Substitutions in a minibinder directed at a DUF3842 domain-containing protein

The target is a DUF3842 domain-containing protein from Bacillota.

Target sequence: MRDTRPLVVVVDGHGGGMGKALVARLRERLPQVHVRAVGTNSAATEAMLKGGAEDGATGENAVIFNVGKADFVVGSVAILMANGLMGEISPRMAQAVGDSSAIKVLIPANRCGIRIAMGGEQPLRRYLDDCVDLIAAELQT

Starting binder sequence: MKTKKEIAQEIRELVEAQKDFRWFIIASYDPEDLIRGFTEEHAEELFQILKRMEERQRAAREN

The two are predicted to dock like this:
Amino acid sequence: MRDTRPLVVVVDGHGGGMGKALVARLRERLPQVHVRAVGTNSAATEAMLKGGAEDGATGENAVIFNVGKADFVVGSVAILMANGLMGEISPRMAQAVGDSSAIKVLIPANRCGIRIAMGGEQPLRRYLDDCVDLIAAELQT
Amino acid sequence: MKTKKEIAQEIRELVEAQKDFRWFIIASYDPEDLIRGFTEEHAEELFQILKRMEERQRAAREN
Repeated sequence: MRDTRPLVVVVDGHGGGMGKALVARLRERLPQVHVRAVGTNSAATEAMLKGGAEDGATGENAVIFNVGKADFVVGSVAILMANGLMGEISPRMAQAVGDSSAIKVLIPANRCGIRIAMGGEQPLRRYLDDCVDLIAAELQT
Repeated sequence: MKTKKEIAQEIRELVEAQKDFRWFIIASYDPEDLIRGFTEEHAEELFQILKRMEERQRAAREN
């Protein structure tokens, strides 16, 4: 049993931009956790790996398998929704996320696009920091 | 049919009822922001998902 660190699974789709930013912030702020990138598609997984995730996997079965093992599942709120992320989240994936015993740390999907245009990158950074702060707090209990 | 504002209020009340919520979303600013890009139907679906998750967590705590 080599790795006893908390497992943080980051789920993203599309181009993986939000997931990459989440991964980078997790790596910077919480170097003690195991960050795993799980993309709905290979571009998202690759973006998150480039953001610093320690490992990654792609696809429906990877999402289902890994959210079942995670201590934290992080991503857009859309990953709870059947056909979320414009259909990249299958009904089985959404059910697995909701049924997981992991703590879900979810952010609004539309804030990244709309809030960046309206409020700059400070609102996005605050969401990222809120995610990391919550995970940090849970690790202290 | 509920409006998105009404659905956002229901989500807010659900989250605020949890003292030891370990199954929750960060609606750190406003549930209206959380569902801004959703249709009313998808927003209601999200609320029902969250309610089911909360019910499961509450049942586990009572045992």

All structures and effects on binding described here are computed, and none has been tested experimentally.

Step 1. The predicted grip of the E45A variant on the target loosens greatly. Binder Glu45, in helix 3, lies against target Met81, and with alanine there is no reliable model of the complex. A methyl group may be too short to cover the methionine. The starting design remains the running best.

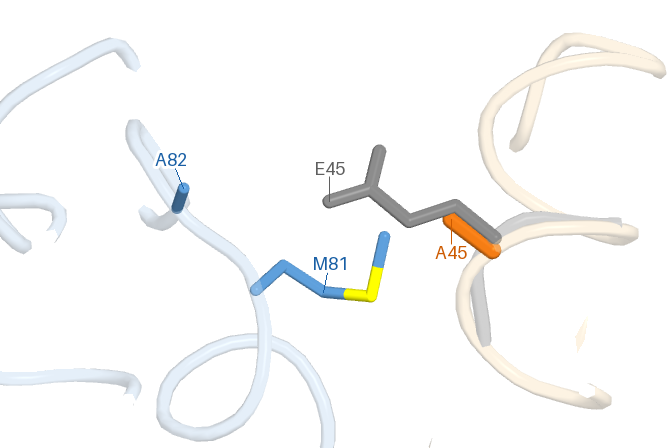
E45A overlaid on the earlier pose near target Met81 and Ala82, with the old side chain gray, the new one orange and target residues blue. These views use one predicted model apiece and draw its polar contacts as dashes; the text goes by what most predictions agree on, which may be fewer bonds.

Step 2. The computed effect of I26E on binding is a large reduction. Ile26, in the binder's strand, forms a backbone hydrogen bond with target Leu106 and rests on Asp130 and Cys131. The variant cannot be placed with confidence, plausibly because it brings a carboxylate beside Asp130.

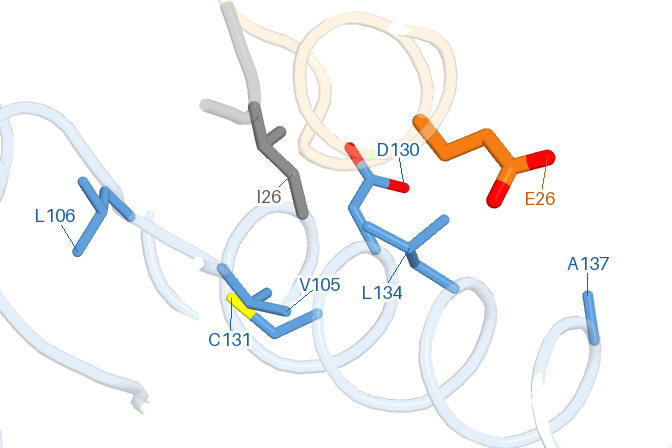
I26E overlaid on the earlier pose, with target Leu106, Asp130 and Cys131.

Step 3. With D33R/M53W/R56Y applied, binding is expected to be much reduced. Binder Asp33 and Arg56 form salt bridges with target Arg111 and Asp99 respectively, while binder Met53 touches target Leu80 and Lys104. The substitutions undo both charge pairings and add bulk. No dependable pose results, and their separate contributions are unknown.

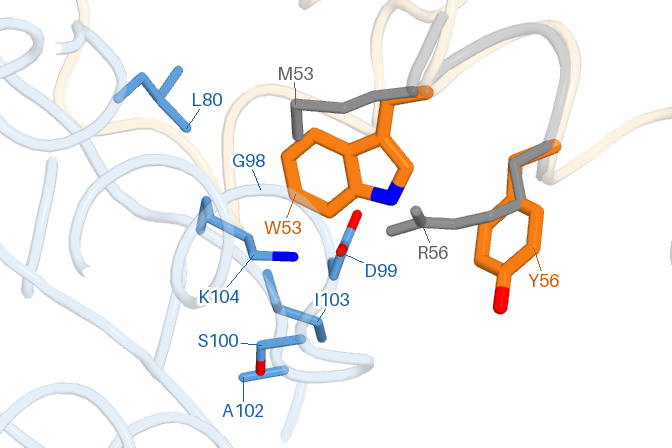
M53W and R56Y overlaid on the earlier pose, with target Leu80, Asp99 and Lys104.

Step 4. Predicted affinity after R22P/R36A/Q57K is improved. In a binder loop, Pro22 only grazes target Ile103 and Glu138, where arginine provided packing and a salt bridge. Binder Ala36 and Lys57 make no lasting contact, and Asp33 loses its bridge to target Arg111. However, binder Trp23 gains a backbone hydrogen bond with target Lys104, and binder Phe24 and Ala27 now meet target Leu106 and Ile107. The strand appears to settle into a new register, although no single substitution can be credited. This variant becomes the running best.

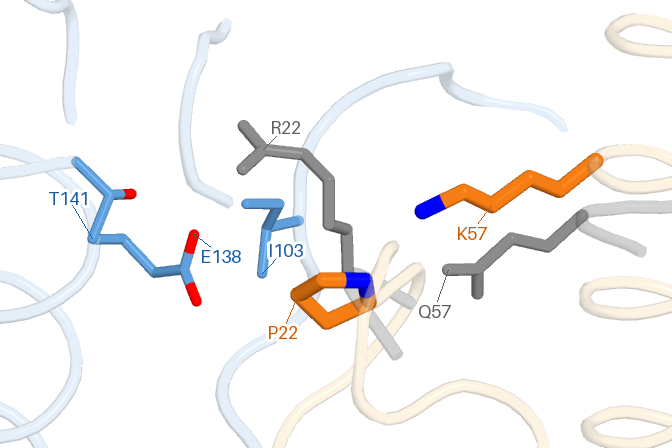
R22P and Q57K, with target Ile103, Glu138 and Thr141.

Step 5. Introduced into the running best, S28G greatly tightens modeled binding. Ser28, in the loop after the binder's strand, leans on target Tyr127, whereas glycine hydrogen-bonds to target Asp130 through its backbone. Its small size and flexibility probably permit this approach. Binder Asp33 regains its bridge to target Arg111, although binder Phe24 and Met53 lose some packing. The substitution is carried forward.

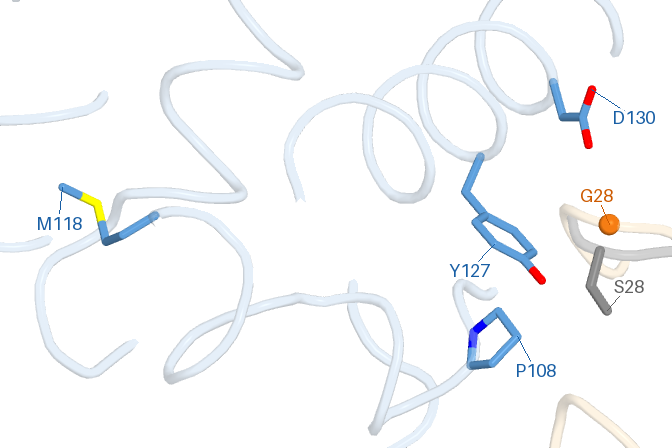
S28G, with target Pro108, Tyr127 and Asp130.

Step 6. The modeled grip of the A27L variant loosens sharply. Binder Ala27 fits against target Ile107 and Tyr127, and leucine additionally reaches Val105, Asp130, Cys131 and Leu134. Yet the binder loses the Gly28 hydrogen bond and packing by Phe24 and Tyr29. The larger side chain seems to prop its neighbors away from the target.

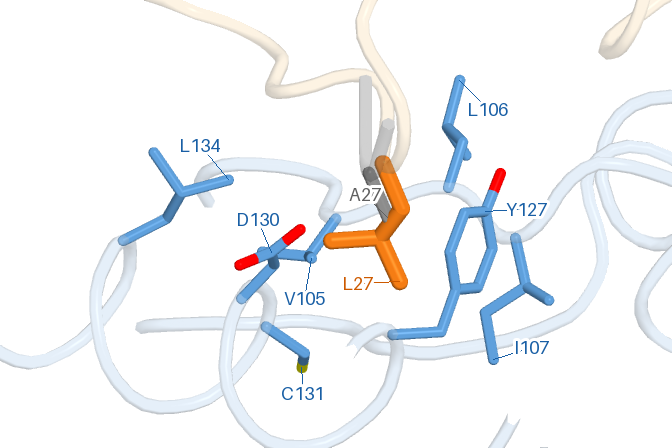
A27L, with target Ile107, Tyr127, Cys131 and Leu134.

Step 7. Judged against the running best, the predicted effect of L50E is a large reduction in binding. Leu50, in binder helix 3, only brushes target Leu80 and Leu106, so lost contacts hardly explain why no reliable pose emerges. A charge may be poorly tolerated in these nonpolar surroundings, or may disturb the binder's fold.

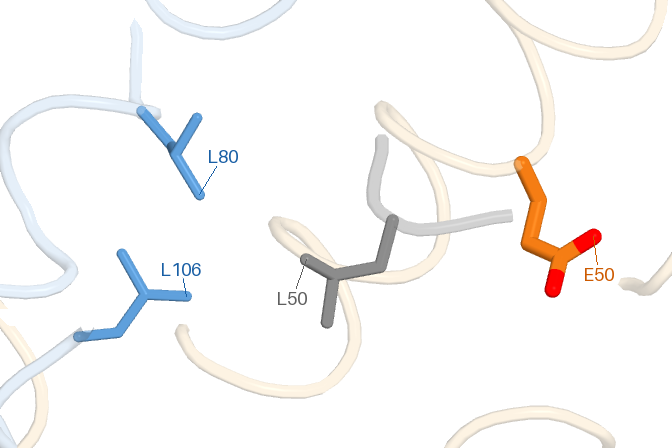
L50E overlaid on the earlier pose, with target Leu80 and Leu106.

Step 8. With W23E/F24W/I25N applied, computed binding falls steeply. Binder Trp23 and Ile25 pair with the target backbone at Lys104 and Leu106. Binder Phe24 covers target Leu106, and the Ile25 side chain lies across target Ile103, Leu134 and Glu138. The variant has no trustworthy pose, suggesting that the substitutions together disrupt strand pairing.

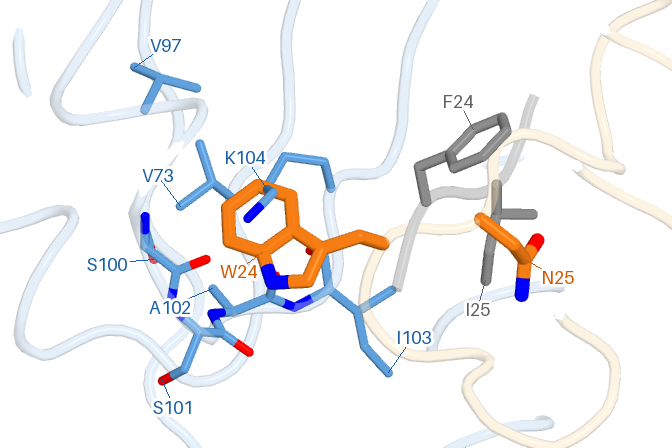
F24W and I25N overlaid on the earlier pose, with target Val73, Ile103 and Lys104.

Step 9. Expected affinity after F24L/D33T/A36I is much lower. The binder gives up the ring on target Leu106 and the helix 2 aspartate that engages target Pro108, Arg111 and Tyr127, while binder position 36 had little contact to lose. The complex is no longer modeled convincingly, and the cause cannot be isolated.

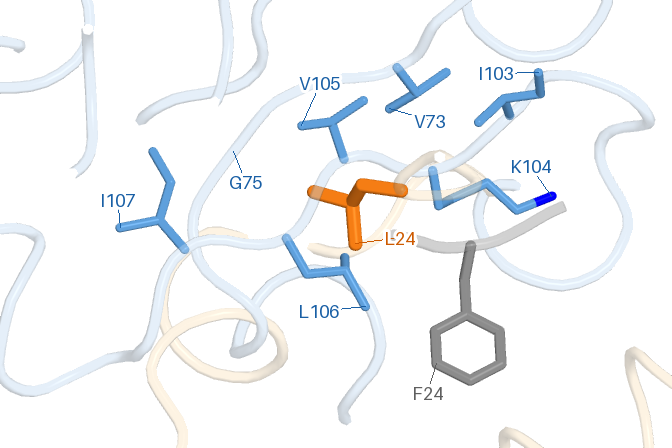
F24L overlaid on the earlier pose, with target Val73, Lys104 and Leu106.

Step 10. Introduced into the running best, Y29E roughly preserves predicted binding. Tyr29, in a binder loop, rests on target Leu134, whereas glutamate sits near the like charge of target Asp130. New packing of binder Phe24 on target Lys104 and binder Leu34 on target Leu106 may compensate. The substitution is not retained.

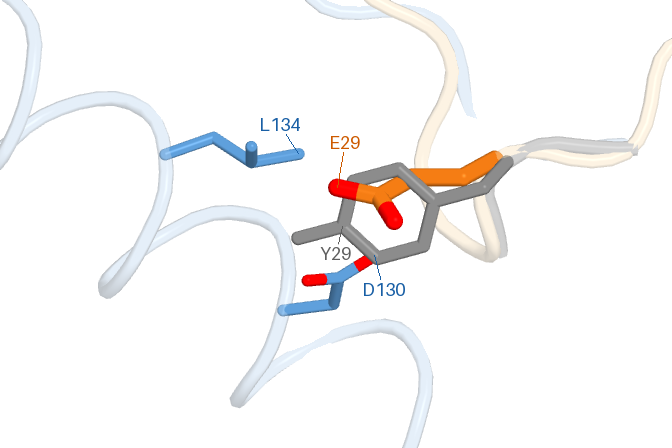
Y29E, with target Asp130 and Leu134.

Step 11. The computed grip of the F24Y/E45A/L50P variant weakens greatly. The binder gains a hydroxyl on the ring facing target Leu106, shortens the side chain on target Met81, and takes a proline into helix 3, where it could break backbone hydrogen bonding. No credible pose remains. E45A was damaging alone in step 1, but the others may contribute.

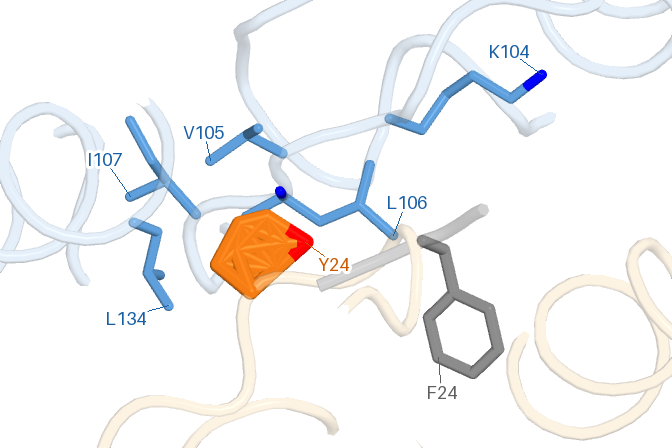
F24Y overlaid on the earlier pose, with target Lys104 and Leu106.

Step 12. The predicted effect of F21E on binding is essentially neutral. Neither residue at this binder loop position keeps contact with the target, which probably explains why so large a chemical change is tolerated. The running best keeps Phe21.

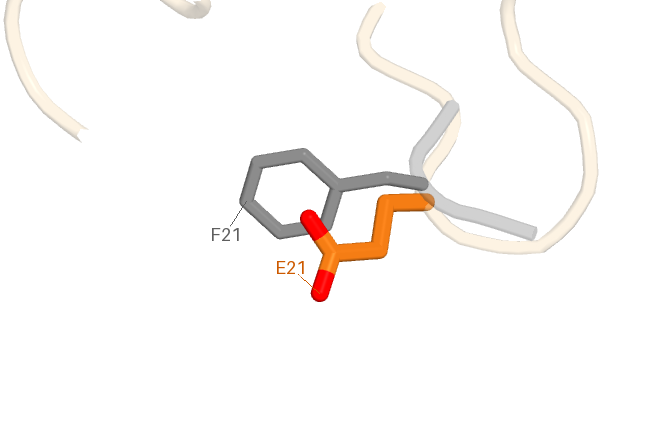
F21E, with no target residue close enough to be drawn.

Step 13. With A27V applied, binding is expected to be greatly reduced. Binder Ala27 hydrogen-bonds to the backbone of target Leu106 and nestles against Ile107 and Tyr127, but the valine variant finds no reliable placement. As with leucine, the likely explanation is that little more than a methyl group fits.

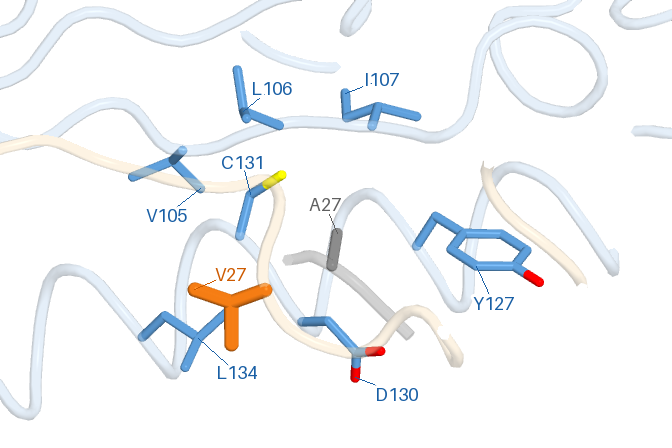
A27V overlaid on the earlier pose, with target Leu106, Ile107 and Tyr127.

Step 14. Modeled affinity after G28L is far lower. Binder Gly28 brings its backbone to target Asp130, and with leucine the pose becomes uncertain. Since serine is also inferior to glycine, a side chain here probably obstructs the loop's close approach.

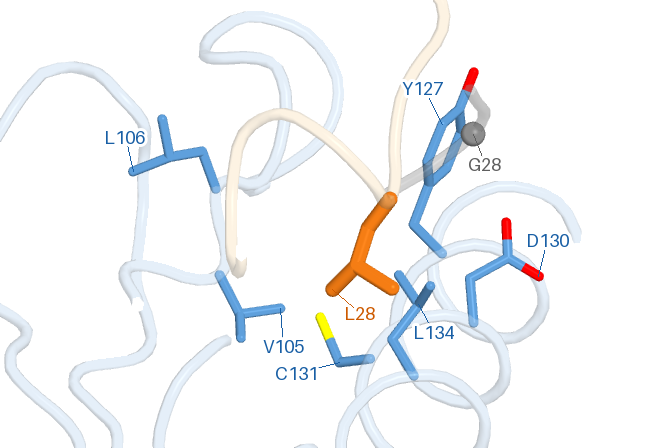
G28L overlaid on the earlier pose, with target Tyr127, Asp130 and Cys131.

Step 15. Introduced into the running best, I25K tightens predicted binding. In the binder's strand, lysine keeps isoleucine's backbone hydrogen bonds and its contacts with target Ile103, Leu134 and Glu138, adding packing against Val105 and a salt bridge to Glu138. Its aliphatic stem apparently serves the nonpolar surface while its amine reaches the acid. Binder Pro22 and Phe24 also gain contact with target Ile103 and Lys104. This variant becomes the running best.

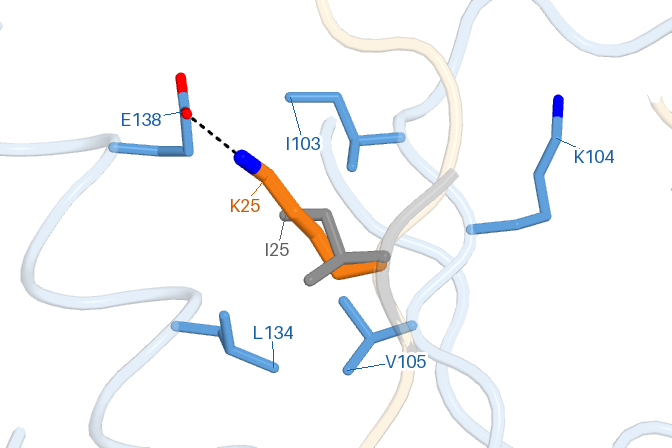
I25K, with target Ile103, Val105, Leu134 and Glu138.

Step 16. The predicted grip of the K25I/A27L/R56N variant loosens markedly. Binder Ile25 cannot form the bridge to target Glu138, and binder Asn56 scarcely reaches target Asp99, on which arginine rested. Binder Leu27 again broadens its own contacts while the Gly28 hydrogen bond and some Phe24 packing disappear. This echoes step 6, although all three substitutions may matter.

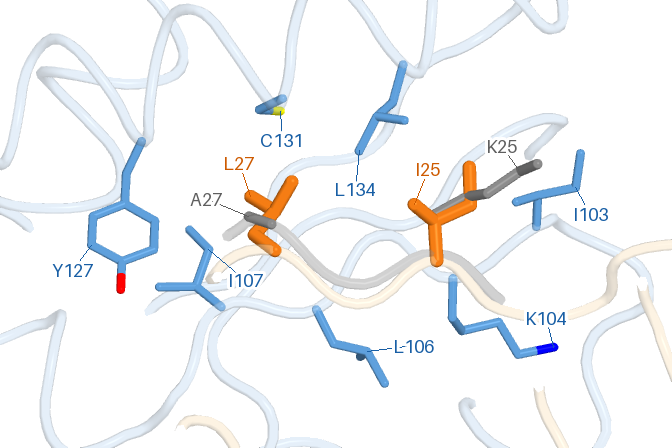
K25I and A27L, with target Ile103, Ile107, Tyr127 and Leu134.

Step 17. Judged against the running best, which now carries Lys25, the computed effect of Y29E is about neutral. Binder Tyr29 lies on target Asp130 and Leu134, whereas glutamate only skims Leu134, and binder Met53 regains contact with target Leu80. The ring appears dispensable, but the substitution is not carried forward.

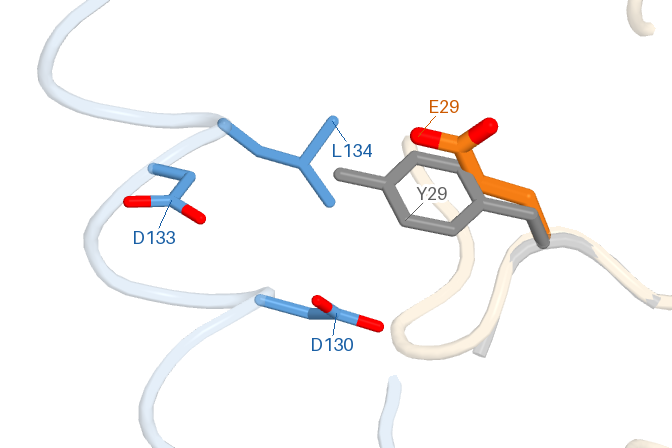
Y29E, with target Asp130, Asp133 and Leu134.

Step 18. With I26V/Y29F/E45S applied, predicted binding drops steeply. Binder position 26 remains marginal to the interface, Phe29 holds no steady contact, and Ser45 nearly loses target Met81. Binder Pro22 and Lys25 also shed some packing. The shortening at position 45 recalls step 1, but its share is not isolated.

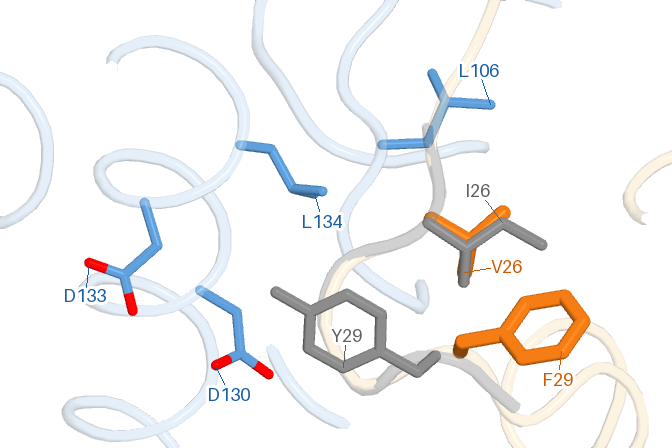
I26V and Y29F, with target Leu106, Asp130 and Leu134.

Step 19. Expected affinity after D33I is greatly reduced. Binder Asp33 sits against target Pro108 and hydrogen-bonds to Tyr127. Isoleucine, whose side chain cannot form such a bond, keeps no stable contact, and the binder shifts on the target. The aspartate probably helps to position helix 2.

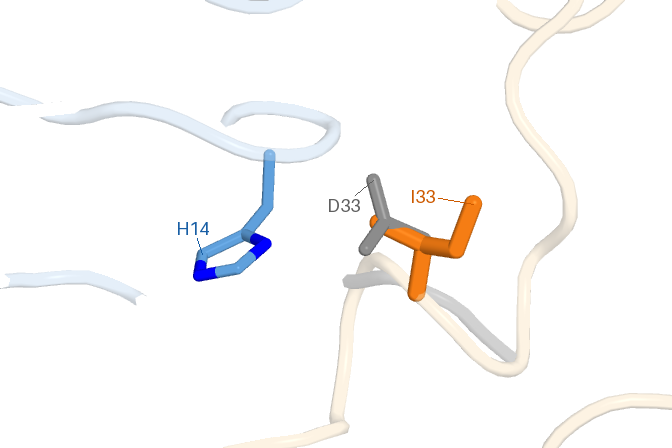
D33I, with the earlier binder overlaid on the new pose and target His14 drawn.

The best design overall is that of step 15, which carries R22P/I25K/S28G/R36A/Q57K. It is predicted to bind far better than the starting design, and its interface is modeled with confidence.

Final binder sequence: MKTKKEIAQEIRELVEAQKDFPWFKIAGYDPEDLIAGFTEEHAEELFQILKRMEERKRAAREN

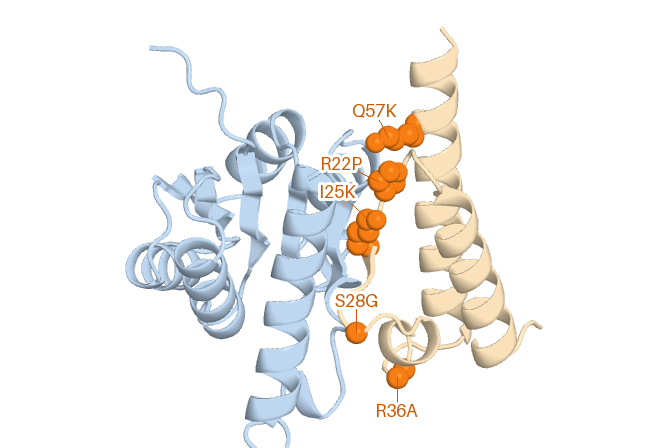
The whole final complex, with the target pale blue, the binder pale orange and side chains that differ from the start as orange spheres.

The predictions favor a binder whose residues 23, 25 and 27 pair with the target backbone at Lys104 and Leu106. Along this segment they favor phenylalanine at 24 to cover those two residues, and lysine at 25 to cross the nonpolar surface and reach target Glu138. Small residues follow, with alanine at 27 against target Ile107 and Tyr127, and glycine at 28 beside target Asp130. Binder Pro22, Ala36 and Lys57 are supported only as a group.

Beyond this segment, the models favor aspartate at binder position 33, near target Tyr127 and Arg111, and a side chain at 45 long enough to reach target Met81, as glutamate does. Binder Leu34, Phe38, Leu46 and Ile49 cover the hydrophobic patch of target Val77, Leu80 and Met81, although none of them is varied here. Binder positions 21 and 29 tolerate glutamate. The predictions disfavor added bulk at 27 or 28, a hydrophobic replacement at 33, a short side chain at 45 and a negative charge at 50, and they do not reward extra contacts made by one residue at the expense of its neighbors.